An isoleucine on a helix near the target's N-terminus sat at the centre of this binding site, surrounded by hydrophobic side chains and loops with exposed backbone. The target was the HIT domain-containing protein from Schleiferilactobacillus harbinensis, and the binder was a 76-residue minibinder.

Target sequence: MTNCIFCQIIAGVLPSYRIAENKQAIAFLATARDMDGHILVVPRQHIQSILDCDDATLAAVMQLTRQISAHLVQACGYAGVNLLNASGTNAGQSVPHFHIHILPRRTGDGINAWPALPGATEDLATIAQRIRLN

Starting binder: QNYKYSVEEFIKRKGKQRDFLEELVEKKPEYKKLLDYYNNLLELAKENKGNSQIEALMDYGEFFADFLEKLKEKLK

Predicted starting complex, target first:
């Protein structure tokens, strides 16, 4: 936990605007100022990404994520949410502590959470054969 | 807009703010926790100068600036 900013926030060593928590997870506002209401949901334990996360901790993180998302839509007047996650620096993970982004959405907010992708280069059968779990 | 200013300038600016708090705490010890936050922020910034966390940490530095500006206004 030595140099992780989220561990320092969890410990109260750095301040945060806390949104919610359960036994294994905590949620606080992101400070990037890229939109109103950008929330981060993180495990209390230092876990680098979803790839390293045990089932119980993952469940606690996702349960809190669901609770907050429902609250935003059902009580706070948002029209929906996007959930984003990145594992590894090549996917855009800047803090190596597992976190789910909740982006609350409003009609006409101008946010593009589903950008166009450059397209596939291989056929589906070839890809499926290479990456299937069994 | 990944950075508002360089990492070196960030550390310098936060260091000046920390120095103000150091003097303030001698007279108003209730602000010790805010000084501790600035000390921790500076330590983390120096430890993370060359890695991906520095962007998030500089964003949190803006959070601290808001507290300090409000305090300076109260002390006029």
């Amino acid at each position: 936990m030595t140099n992780c900013i989220f561990c320092q926030i969890i410990a109260g060593v750095l301040p945060s605007y806390r949104i919610a928590e359960n036994k294994q997870a905590i949620a606080f506002l992101a400070t990037a100022r890229d939109m109103d209401g950008h929330i981060l949901v993180v495990p209390r334990q230092h876990i680098q990404s979803i790839l390293d996360c045990d089932d119980a901790t993952l469940a606690a993180v996702m349960q809190l994520t669901r609770q907050i998302s429902a609250h935003l839509v059902q009580a706070c007047g948002y029209a929906g949410v996007n959930l984003l996650n990145a594992s590894g620096t090549n996917a855009g993970q800047s803090v190596p502590h597992f976190h789910i982004h909740i982006l609350p959405r409003r009609t006409g907010d101008g946010i593009n959470a589903w950008p166009a992708l450059p397209g596939a280069t291989e056929d589906l059968a070839t890809i499926a054969q290479r990456i299937r779990l069994n | 807009q990944n950075y508002k200013y360089s990492v070196e300038e960030f550390i310098k600016r936060k260091g000046k703010q920390r120095d103000f708090l150091e003097e303030l705490v001698e007279k108003k010890p209730e602000y010790k926790k805010l000084l501790d936050y600035y000390n921790n922020l500076l330590e983390l910034a120096k430890e993370n100068k060359g890695n991906s966390q520095i962007e998030a940490l500089m964003d949190y530095g803006e959070f601290f600036a808001d507290f300090l500006e409000k305090l300076k206004e109260k002390l006029k």

The binder met the target mainly through its second and third helices. Each variant added one mutation to the working design, meaning the best design so far, and was compared with it. All structures and effects were computational predictions, judged at the interface, and none was measured.

## Variant 1: D59S

Binder Asp59, on helix 3, only grazed target Thr31 and Ala32. Following D59S, the binder was predicted to bind about as strongly as before. Serine hydrogen-bonded to Thr31 and to the backbone of both residues, but these bonds may only have repaid the cost of displacing water. Asp59 was kept.

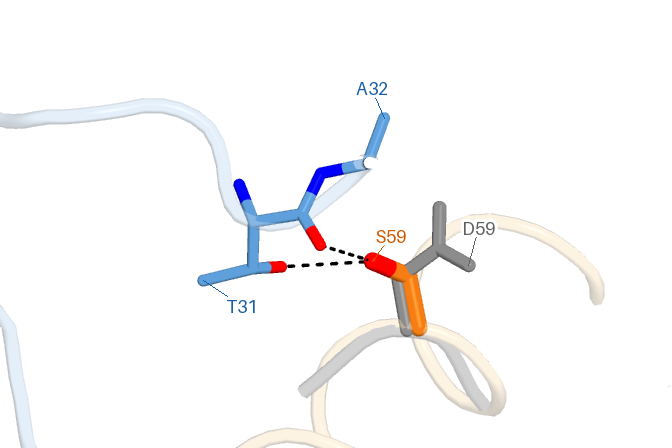
D59S beside target Thr31 and Ala32, with the old side chain gray, the new one orange and target residues blue. Each close-up shows one of several predicted models, with close polar atoms joined by dashes; the text follows the consensus of the predictions, so the two can differ.

## Variant 2: Q53L

Binder Gln53, on helix 3, hydrogen-bonded to the backbone of target Asn3 and Ile5, paired backbone to backbone with Ser94, and lay against Val95 and Pro96. The Q53L change seemed to hurt predicted binding badly and was dropped. No reliable bound arrangement emerged, probably because leucine's side chain cannot form hydrogen bonds.

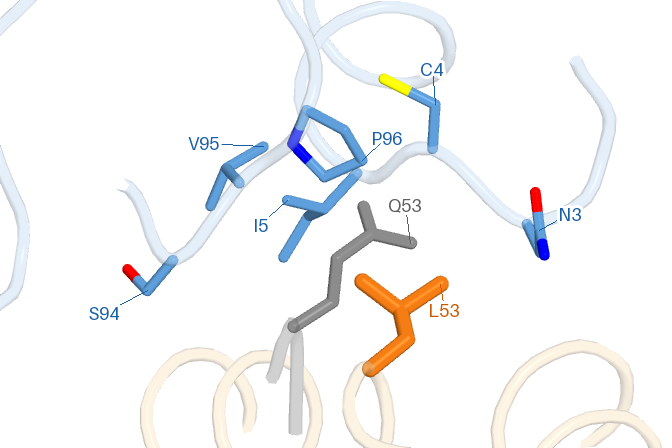
Q53L among target Asn3, Ile5 and Ser94 to Pro96.

## Variant 3: Q53I

Isoleucine next replaced the same glutamine, which bridged the target's Asn3 and Ser94 regions. Q53I likely made a far looser binder than the working design, and was discarded. The binder could not be placed with confidence, suggesting that a differently branched hydrocarbon was no substitute for the amide.

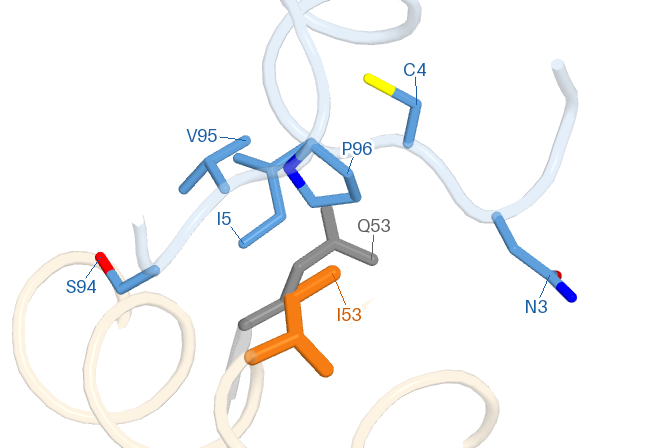
Q53I with target Asn3 to Ile5 and Ser94 to Pro96.

## Variant 4: Y60T

Binder Tyr60, on helix 3, rested against target Ile5, Ile9 and Thr31. In silico, Y60T lowered affinity sharply, so tyrosine stayed. The model found no convincing complex. Threonine was presumably too short to cover this largely hydrophobic patch.

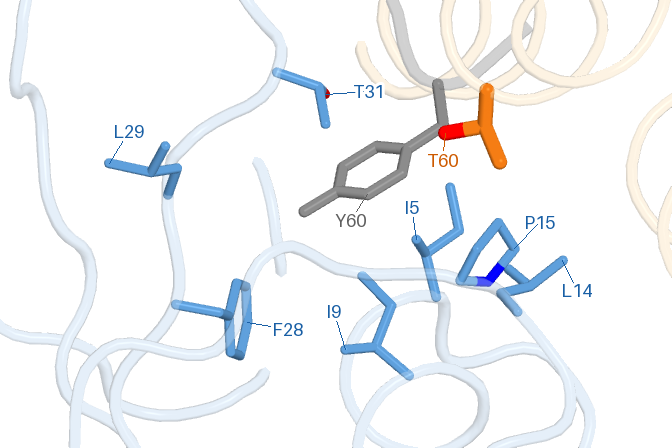
Y60T facing target residues including Ile5, Ile9 and Thr31.

## Variant 5: Q53V

This mutation put valine in place of binder Gln53, the hydrogen-bond partner of the target backbone at Asn3 and Ile5. The computed call for Q53V was that binding was far down, and it was rejected. Docking was again uncertain. The failure of three aliphatic replacements pointed to a need for glutamine's reach and polar tip.

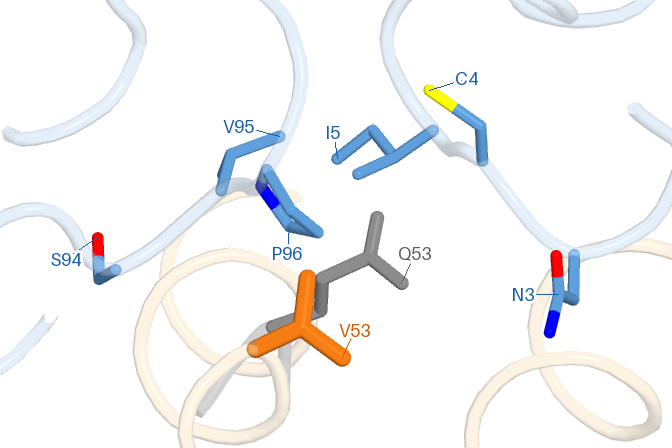
Q53V near target Asn3, Ile5, Ser94, Val95 and Pro96.

## Variant 6: F63Y

Binder Phe63, on helix 3, contacted target Pro15 and Tyr17. When introduced, F63Y impaired predicted binding and was set aside. With no dependable pose to inspect, the cause was unclear, although the added hydroxyl may have lacked room or a polar partner.

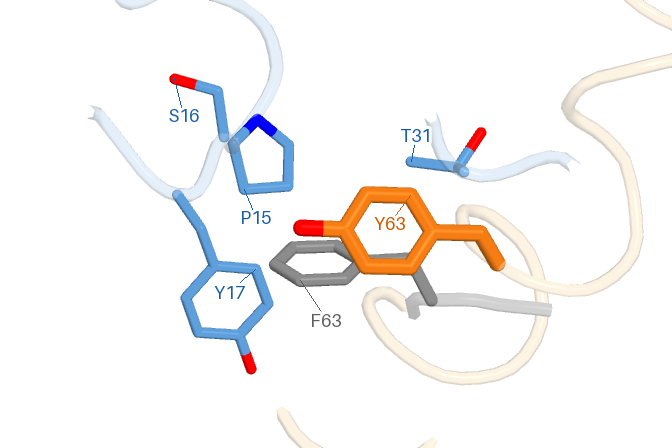
F63Y beside target Pro15, Ser16, Tyr17 and Thr31.

## Variant 7: K4A

Binder Lys4, in a loop, lay near the similarly charged target Arg33. Following K4A, the binder was expected to hold the target about as well as before. Alanine made no lasting contact, and any repulsion it relieved was probably weak, as is common between solvent-exposed charges. Lys4 remained.

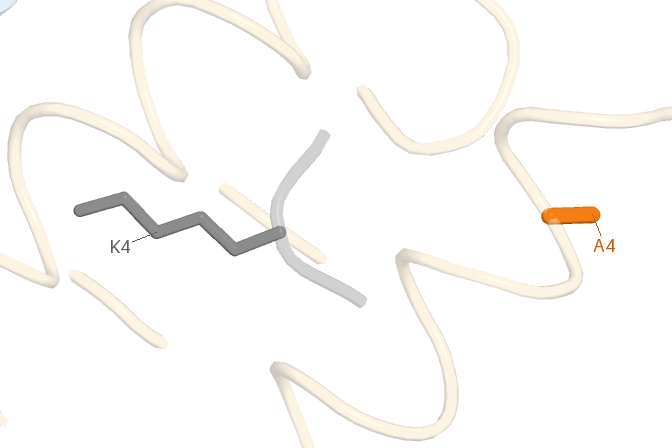
K4A, with the old binder laid onto the new pose and no target residue close enough to draw.

## Variant 8: L57Q

Binder Leu57, on helix 3, leaned on target Ile5. In the model, L57Q appeared to hurt greatly, and leucine was retained. The variant had no trustworthy binding mode, plausibly because burying an amide against isoleucine sacrifices bonds to water without replacing them.

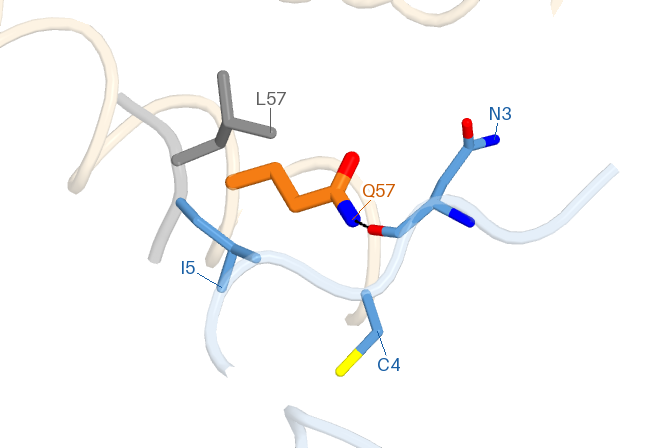
L57Q next to target Asn3, Cys4 and Ile5.

## Variant 9: L44D

Binder Leu44, on helix 2, nestled against target Asn3, Gln8 and Leu14. L44D was predicted to make a looser binder and was not adopted. Its placement on the target was unresolved. Short, charged aspartate probably suited this partly buried position poorly.

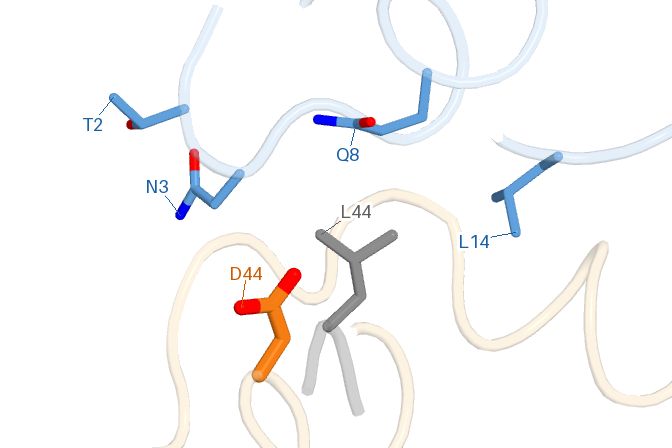
L44D laid onto the earlier design's pose, near target Thr2, Asn3, Gln8 and Leu14.

## Variant 10: Y37A

Binder Tyr37, on helix 2, covered target Val13 and Pro15. In silico, Y37A raised affinity, and this variant became the working design. Alanine only brushed target Val13, Leu14 and Pro15, while binder Tyr60 lost its contact with target Thr31. These contacts did not explain the gain, though removing a bulky ring may have let the helices settle differently.

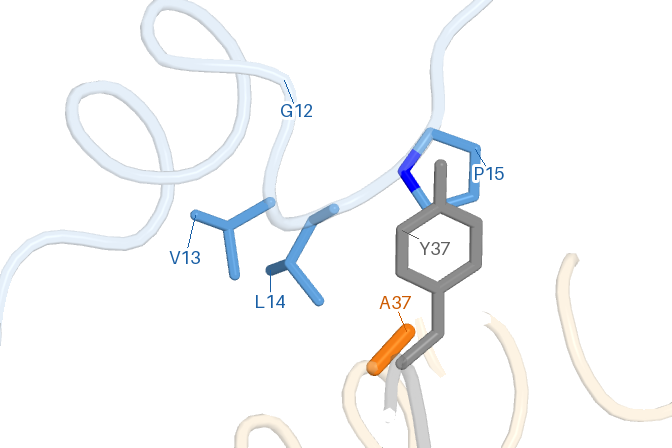
Y37A opposite target Gly12 to Pro15.

## Variant 11: F64Y

In the working design, Phe64 on helix 3 touched target Pro15. The prediction for F64Y was roughly flat binding, so it was not carried forward. Tyrosine met the same proline, and its hydroxyl apparently added little.

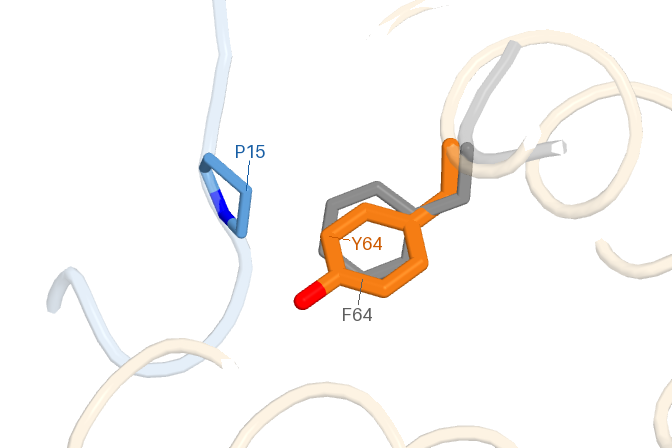
F64Y against target Pro15.

## Variant 12: L57I

Binder Leu57, still against target Ile5, was exchanged for its isomer. Once introduced, L57I improved modelled binding and joined Y37A in the working design. Ile57 had the same partner, so the contacts alone gave no explanation. Its branching may have fitted more snugly while preserving the hydrophobic character that glutamine lacked.

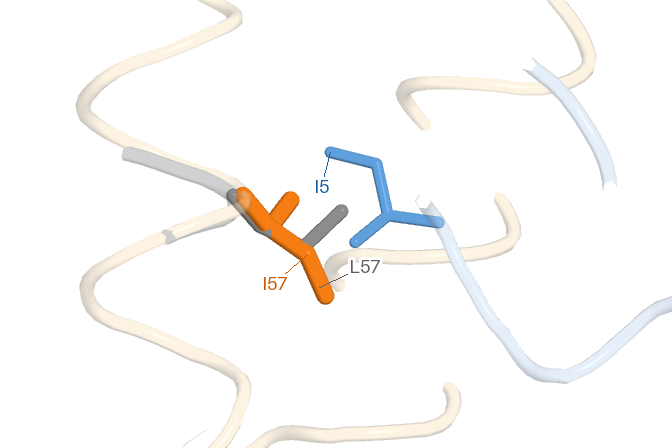
L57I against target Ile5.

## Variant 13: F63I

Binder Phe63 now lay across target Tyr17 and Thr31. Following F63I, the binder was computed to bind more weakly, and phenylalanine stayed. Isoleucine kept the contact with Thr31 but lost Tyr17. Together with F63Y, this suggested a preference for a broad ring without a polar tip.

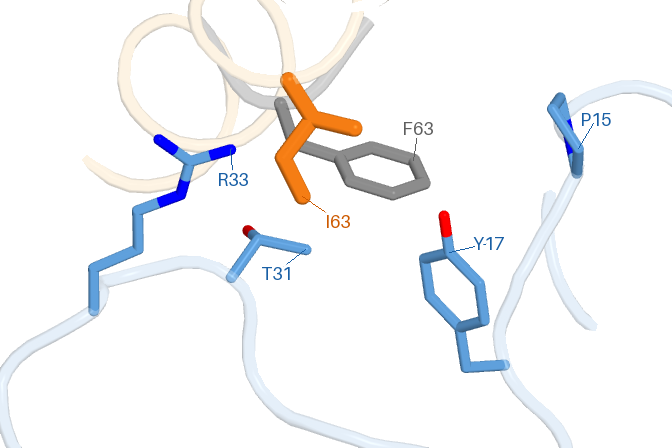
F63I among target Pro15, Tyr17, Thr31 and Arg33.

## Variant 14: N40D

Binder Asn40, on helix 2, sat against target Val13. The N40D change seemed to hurt in the prediction and was left out. Aspartate only skimmed target Gln8 and Val13, perhaps because a charge beside valine is harder to accommodate than a neutral amide.

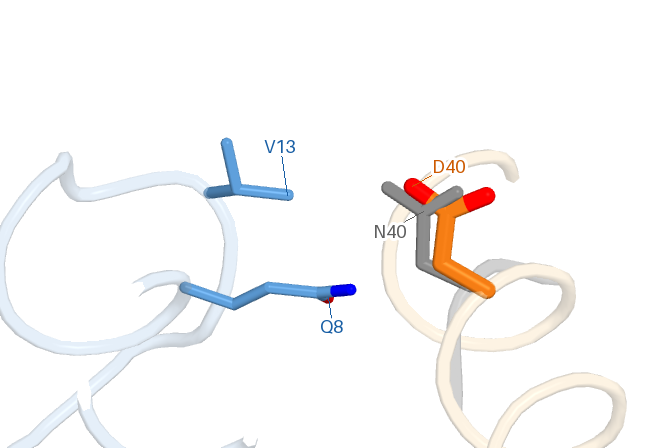
N40D near target Gln8 and Val13.

## Variant 15: S52Y

Binder Ser52, on helix 3, touched target Ser94 and hydrogen-bonded to its backbone. S52Y likely loosened the modelled complex, so serine was kept. Tyrosine contacted target Thr89 and Ser94 but lost the hydrogen bond, which the extra packing apparently could not replace.

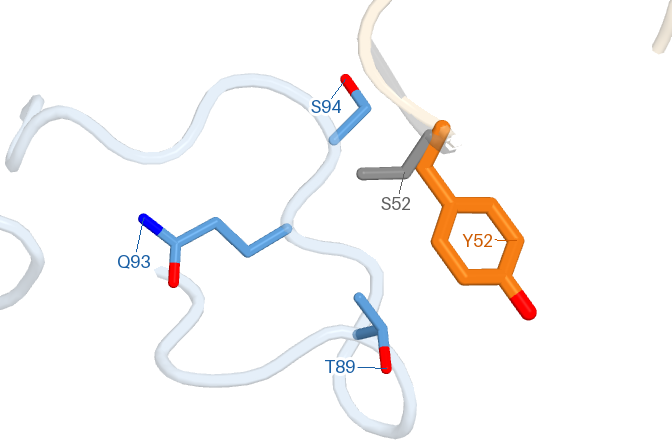
S52Y beside target Thr89, Gln93 and Ser94.

## Variant 16: N40Y

Tyrosine was then tried in place of binder Asn40, the neighbour of target Val13. In silico, N40Y left affinity about unchanged, and it was not retained. Tyr40 reached target Thr2, Gln8 and Leu14 and hydrogen-bonded to the Thr2 backbone, while binder Asp66 gained a salt bridge with target Arg33. However, binder Leu44 and Ile57 lost their packing against target Gln8 and Ile5, respectively, so gains and losses may have cancelled.

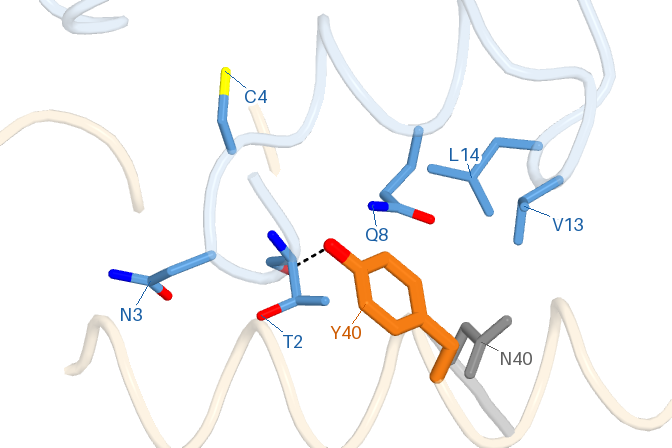
N40Y with target Thr2 to Cys4, Gln8, Val13 and Leu14.

## Variant 17: F64L

Leucine replaced binder Phe64, whose ring met target Pro15. The computed call for F64L was that binding was up, and it entered the working design. Leu64 kept the proline contact, and binder Asp66 formed a salt bridge with target Arg33. A side chain smaller than either aromatic ring may have allowed helix 3 to sit more favorably.

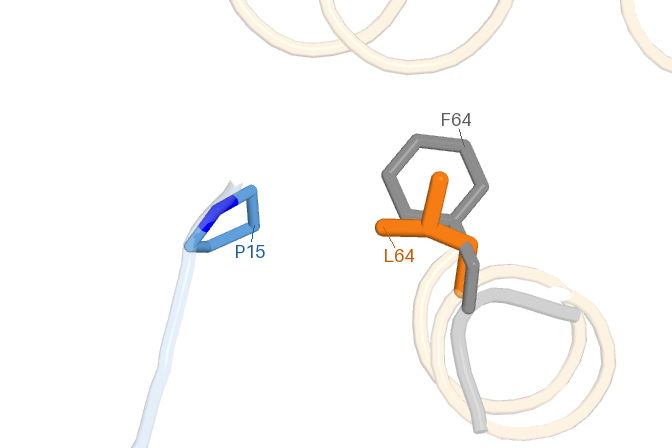
F64L beside target Pro15.

## What the predictions favored

The best design combined Y37A, L57I and F64L. It ranked far above the start, and its interface was predicted with confidence.

Final binder: QNYKYSVEEFIKRKGKQRDFLEELVEKKPEYKKLLDAYNNLLELAKENKGNSQIEAIMDYGEFLADFLEKLKEKLK

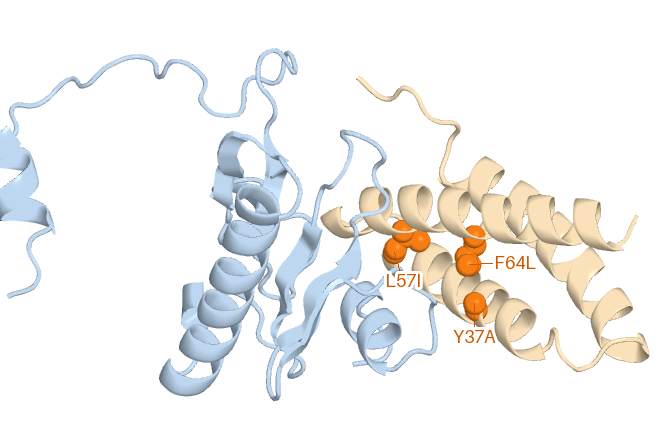
The whole final complex, with the target pale blue, the binder pale orange and the side chains changed by Y37A, L57I and F64L as orange spheres.

The predictions favored a binder with polar anchors beside a hydrophobic core. The anchors were Gln53 and the small Ser52, both hydrogen-bonded to target backbone. Around target Ile5, the preferred binder residues were leucine at 44, isoleucine at 57 and a large tyrosine at 60, which in the final model also bonded to the backbone of target Pro15. Binder Phe63 suited target Tyr17 and Thr31. Near target Pro15, less bulk was favored, with alanine at binder position 37 and leucine at 64. Binder Asn48 and Asp66 made polar links to target Asn3 and Arg33, though neither position was varied.

The predictions argued against aliphatic residues at binder position 53, aspartate at 40 or 44, a polar amide at 57, a bulky ring at 52, a short side chain at 60, and tyrosine or isoleucine at 63. Extra hydrogen bonds at 40 or 59 brought no clear predicted benefit.